# Fitting a minibinder to the RTX N-terminal domain from Nostoc

The starting design is a helical minibinder of 85 residues. Its second and third helices lie across a group of target strands, while the third and fourth meet a neighboring loop. The structures and binding effects described here are all computed, and none has been measured.

Target sequence: MRYAWSDRTLYVKLLYKGKLERGRKLANLRIIYRCWFYATLVAGMLLSNPARAAVISYNEASNGDFPQSPEGSPVFDLDIGTNTFTGEISFLSFGPSDLDSFAFNIPASTRLESILLNISLLSVGSGIFSTTGYDLQNSSFNLIASESIPIPSANLNLFASNLPLGSGQFALQNSFVAGLLSPGEFRTAPYTFSLNVVAATPVPEPSFMLGTLTFSLLAGSLLLKRKQKTES

Starting design: MDELFNAMLEKLLEKISDPKIKRLFERGVKSVYKYAKEAIEKSEDPGEKLIEMFLENLYNIAGASEETLKELYPELREILKEFKS

Binder helix 2 runs from a polar patch at target D135 and S146 toward target F129. Helix 3 covers target F176 through L181 and reaches the loop bearing target F94. Each variant is built on the current lead, initially the starting design, and compared with it.

## The central contacts of helices 2 and 3

The first variant is V32A + E56Q. Binder V32 rests on target A178 and G179. Binder E56 hydrogen-bonds to target S93 and the L181 backbone, and lies against target F94, L180 and L181.

Computed binding goes down. The binder shifts, and its A32 meets target F129 instead. Q56 keeps its neighbors but loses the S93 hydrogen bond, while binder N60 trades the target's F94 backbone for that of L92 and S93. Alanine may be too short to fill valine's place.

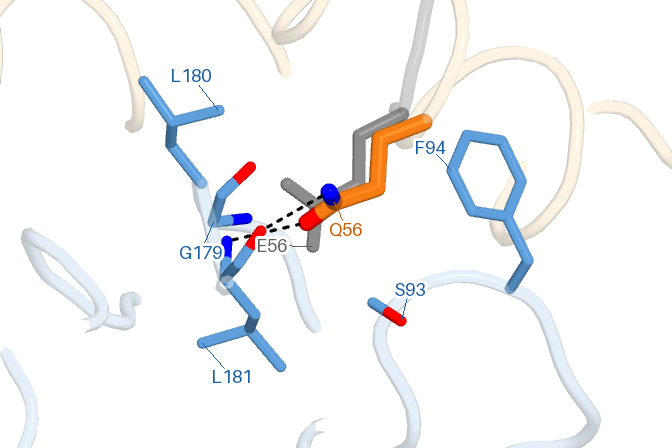
Binder replacement E56Q beside target S93, F94, L180 and L181, with the old side chain gray, the new one orange and target residues blue. These views use one predicted model apiece and draw its polar contacts as dashes; a bond that most other predictions lack is treated as absent in the text.

I21A + E56Q pairs the same glutamine with a replacement at binder I21, a helix 2 residue without a lasting target contact.

The variant ranks about level with the current lead, which stays. A21 remains uninvolved, and binder Q56 and N60 rearrange as before. Glutamine seems tolerated, which points toward V32A as the earlier liability.

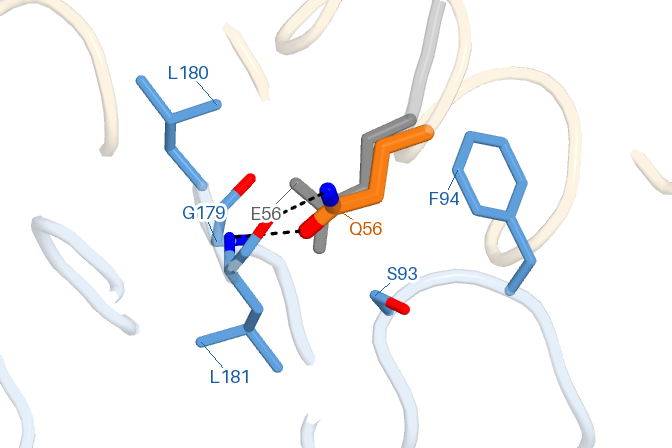
E56Q near target S93, F94 and L181.

L55Y + I61N alters helix 3, where binder L55 grazes target F94 and binder I61 leans on target F176.

This is expected to be a much weaker binder. Y55 settles against target F94 and N61 hydrogen-bonds to the target's V177 backbone, but binder N57 and L69 lose their packing on target A178 and F94, respectively. A new hydrogen bond may poorly repay lost nonpolar contact, though either replacement could be responsible.

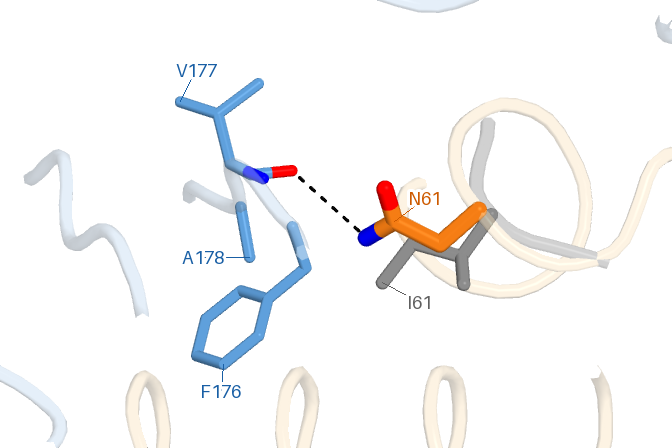
I61N with target F176, V177 and A178.

In I40V + M53L, both original binder residues touch target L180, from helices 2 and 3 respectively.

The calculation disfavors the pair. L53 maintains the contact, but V40 hardly reaches it, and binder R27 loses its hydrogen bond to target S146. Shorter side chains probably enclose the target leucine less snugly.

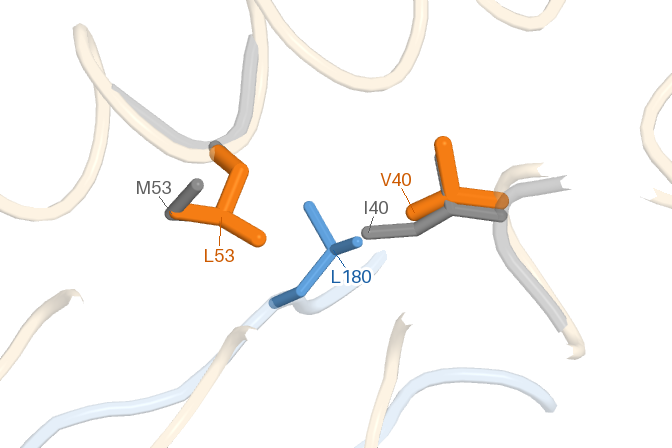
M53L and I40V around target L180.

## Helix 2 along the target's strands

Next comes S31A + F54I. Binder S31 sits against target T131 and hydrogen-bonds to it, whereas binder F54, in helix 3, has no persistent target partner.

The variant ranks far lower. The binder moves, leaving A31 against target F176 and I54 still out of contact. Losing the serine hydroxyl may remove an anchor, or shrinking F54 may disturb the binder's own packing.

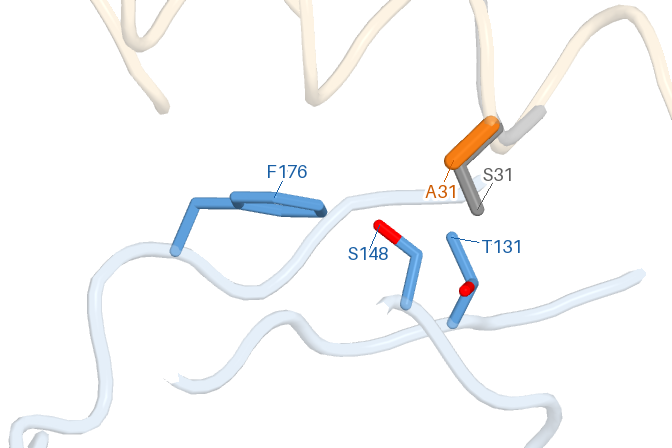
S31A near target T131, S148 and F176.

Y35R + I61N replaces binder Y35, which lies on target F129 and P150, along with binder I61, the partner of target F176.

Computed binding falls sharply, and no reliable placement of the binder emerges. Both replacements put polar groups against nonpolar rings, a likely mismatch.

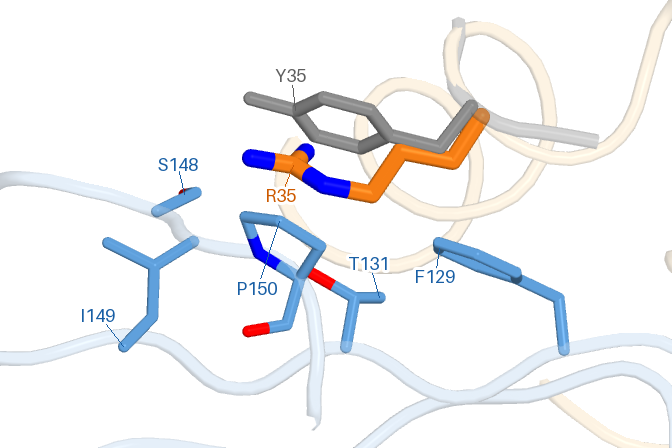
Y35R with target F129, T131 and P150.

R27Q + E56Q combines the familiar glutamine beside target F94 with a replacement at binder R27. This arginine forms a salt bridge with target D135, hydrogen-bonds to target S146 and rests on target F176.

The pair is predicted to boost binding and becomes the current lead. Q27 gives up the salt bridge but hydrogen-bonds to target S146 and S148, still touching F176. Binder Y35 adds target T131, and binder Q56 and N60 rearrange as before. A compact amide may suit these serines, while binder R23 now pairs with target D135. The level result with I21A + E56Q suggests that R27Q contributes, although it is never tried alone.

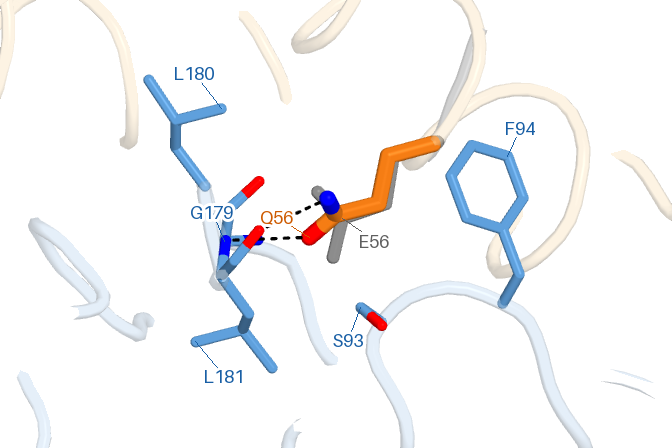
E56Q alongside target S93, F94, L180 and L181.

Y35M + E48Q exchanges binder Y35, now on target F129, T131 and P150, and binder E48, a helix 3 residue with no regular target contact.

The variant is strongly disfavored, and its position on the target is uncertain. Methionine, like arginine, lacks tyrosine's broad ring, which may be what this surface needs. E48Q could also contribute.

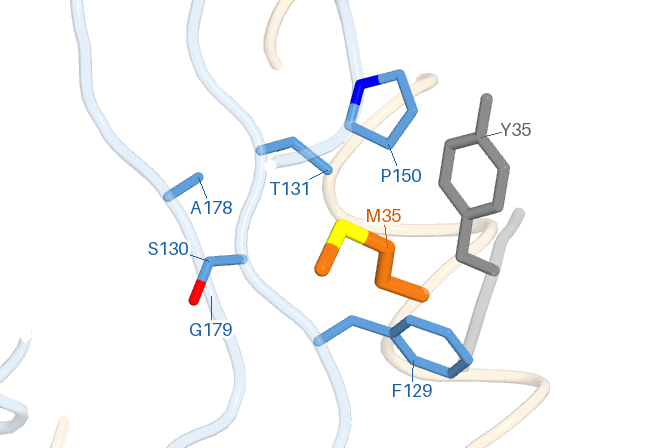
Y35M near target F129, T131 and P150.

## The rim of the interface

E48D + L55I makes two conservative replacements in helix 3. Binder E48 stands clear of the target, and binder L55 only brushes target F94.

A much weaker binder is expected, with no dependable docked arrangement. These marginal contacts do not explain it, though aspartate and isoleucine generally suit helices less well than glutamate and leucine.

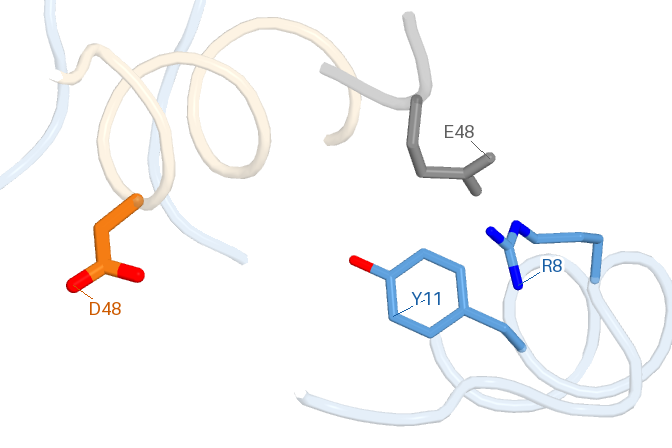
E48D with target R8 and Y11.

D45A + E66D involves binder D45, a loop residue without a steady target partner, and binder E66 in helix 4, which skims target L20.

Computed binding drops steeply. Neither new residue holds a target contact, and the binder shifts. Its V32 gains target T131 and its Y35 trades T131 for target I149, while its Q27 loses the hydrogen bonds to target S146 and S148. The effect appears indirect, perhaps through altered helix positioning.

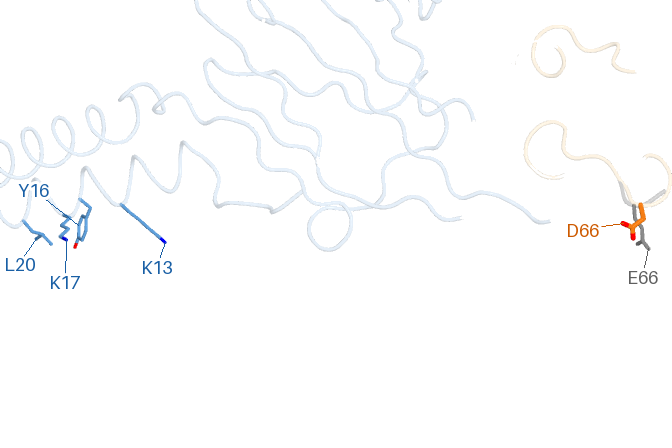
E66D near target K13, Y16, K17 and L20.

L55K + N60A changes binder L55, at the edge of target F94, and binder N60, which hydrogen-bonds to the backbone of target L92, S93 and G95.

The variant ranks far below the current lead and cannot be placed with confidence. Alanine's side chain cannot make those bonds, and lysine brings charge near an aromatic ring. Either could be costly.

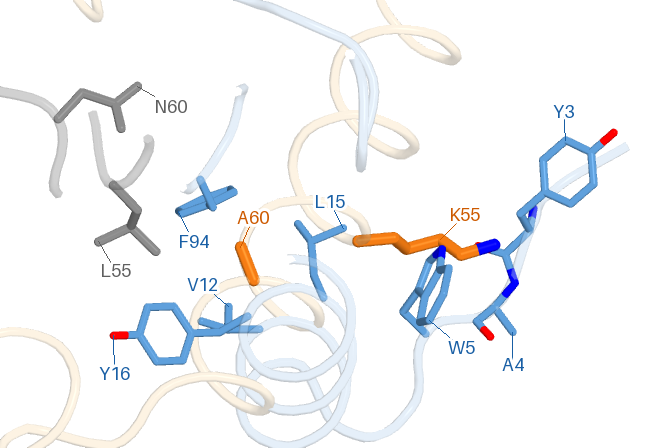
N60A and L55K with target F94, Y3, W5 and Y16.

In R23L + Y73F, the original binder R23 of helix 2 forms a salt bridge with target D135, hydrogen-bonds to target S146 and touches target L143. Binder Y73, in helix 4, makes no lasting target contact.

The pair is predicted to diminish binding greatly, leaving the complex ill defined. Leucine cannot supply either polar interaction, a plausible cause, though Y73F is not tested separately.

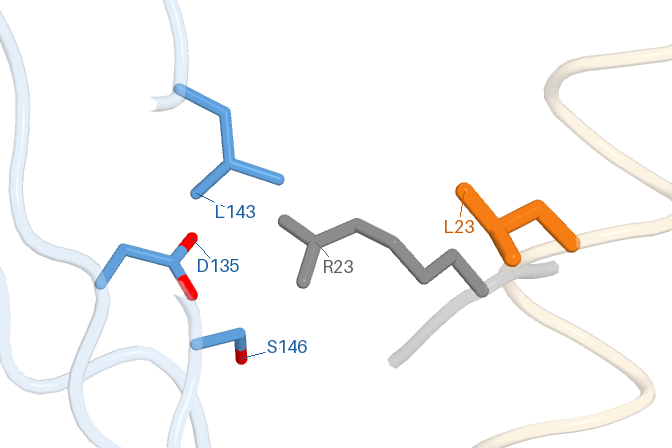
R23L beside target D135, L143 and S146.

E52Y + E66L replaces two binder glutamates. E52, in helix 3, lightly touches target L180 and L181, and E66 grazes target L20.

The calculation heavily disfavors this variant and finds no convincing binding mode. Such faint original contacts offer little explanation.

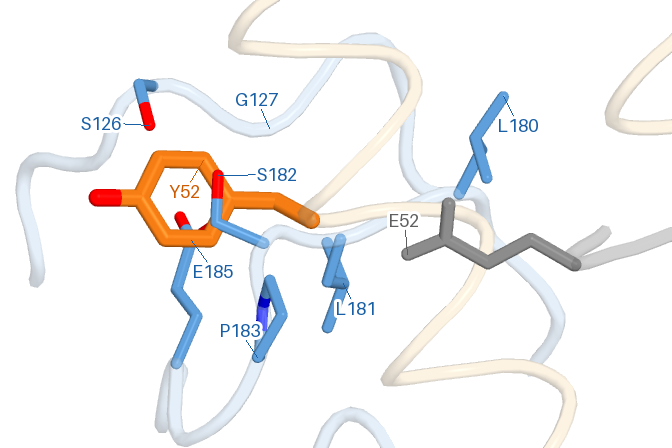
E52Y near target L180, L181 and P183.

E66W + K70M stays within helix 4, altering binder E66 near target L20 and binder K70, which has no steady target contact.

Computed binding again goes far down, with no trustworthy pose. The contacts give no clear cause, but both this variant and the previous one swap peripheral charges for hydrophobic bulk.

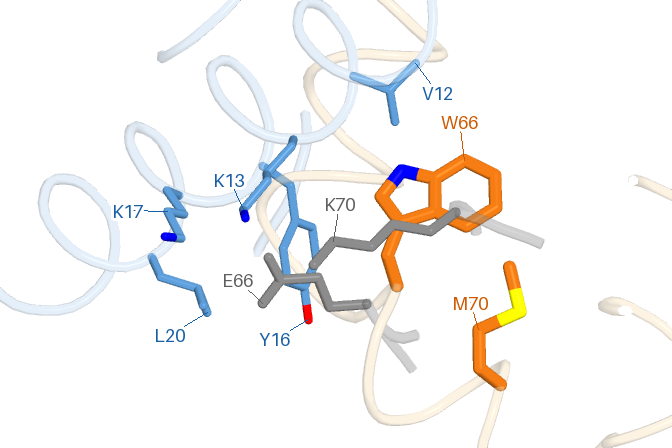
E66W and K70M with target Y16, K17 and L20.

## Around the target's F94 loop

N60R + E66K revisits binder N60, bonded to the backbone of target L92, S93 and G95, and binder E66, at the fringe of target L20.

This is expected to be a stronger binder, and it becomes the current lead. R60 keeps the backbone hydrogen bonds to target L92 and S93, lets go of G95 and lies against target V177. Binder I61 gains target V177 and A178, while K66 has no steady contact. Unlike alanine, arginine can donate hydrogen bonds, and its long stem adds packing. That may explain the gain, although the charge reversal at 66 could also matter.

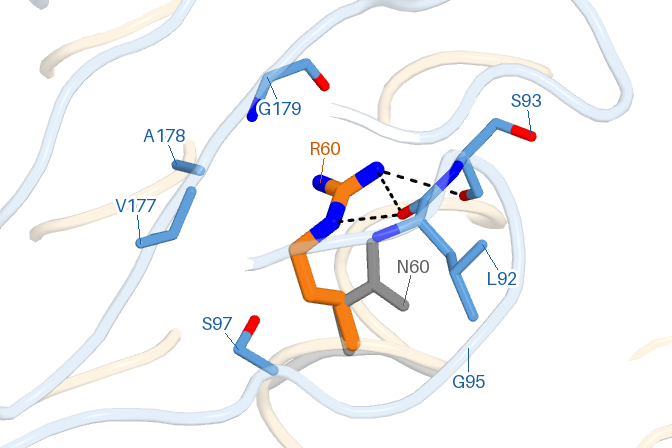
N60R among target L92, S93, G95 and V177.

I40Q + L69F changes binder I40, which touches target L180, and binder L69, which reaches target F94 from helix 4.

The variant ranks much lower, and its placement is unreliable. Glutamine may be too polar for the target leucine, or phenylalanine too bulky beside the loop.

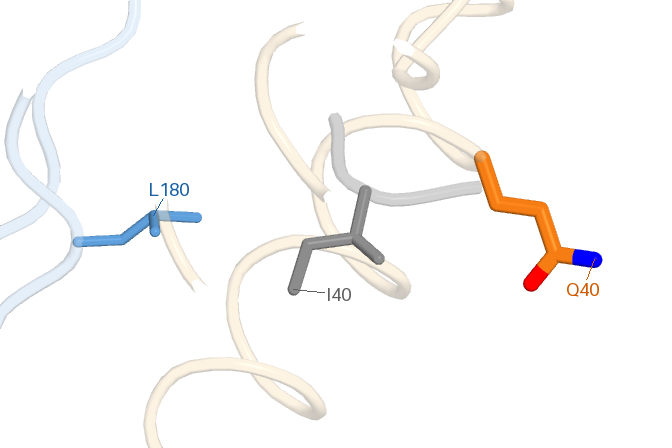
I40Q next to target L180.

## The whole complex

The best design carries R27Q + E56Q + N60R + E66K. It ranks higher than the starting design, and its interface is predicted with confidence.

Final design: MDELFNAMLEKLLEKISDPKIKRLFEQGVKSVYKYAKEAIEKSEDPGEKLIEMFLQNLYRIAGASKETLKELYPELREILKEFKS

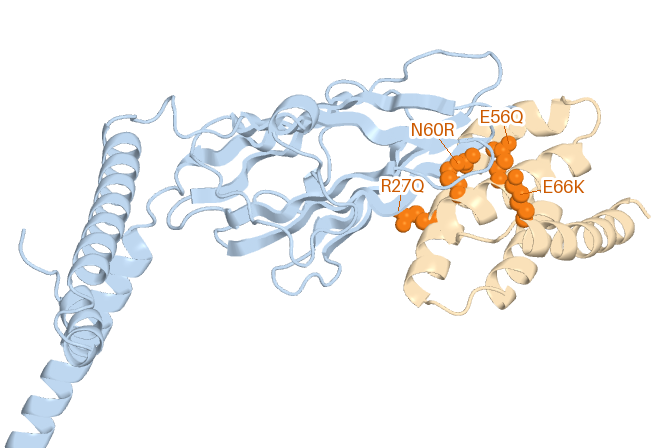
The final complex, with the target pale blue, the binder pale orange and the side chains that differ from the start as orange spheres.

## What this target wants

Because replacements come in pairs, preferences at single positions remain inferences. On helix 2, the predictions favor binder R23 for target D135, a neutral amide at 27 for target S146, and a hydroxyl at 31 for target T131. Beside the target's F94 loop, they accept binder Q56 and favor a long hydrogen-bond donor at 60 that reaches the backbone while covering target V177.

Nonpolar packing carries much of the rest: binder V32 on target A178 and G179, the ring of Y35 on target T131 and P150, I40 and M53 on target L180, I61 on target F176 through A178, and L55 and L69 on target F94. The predictions argue against shortening these side chains or making them more polar, and against adding hydrophobic bulk at the rim. Even conservative replacements with little target contact can accompany large predicted losses.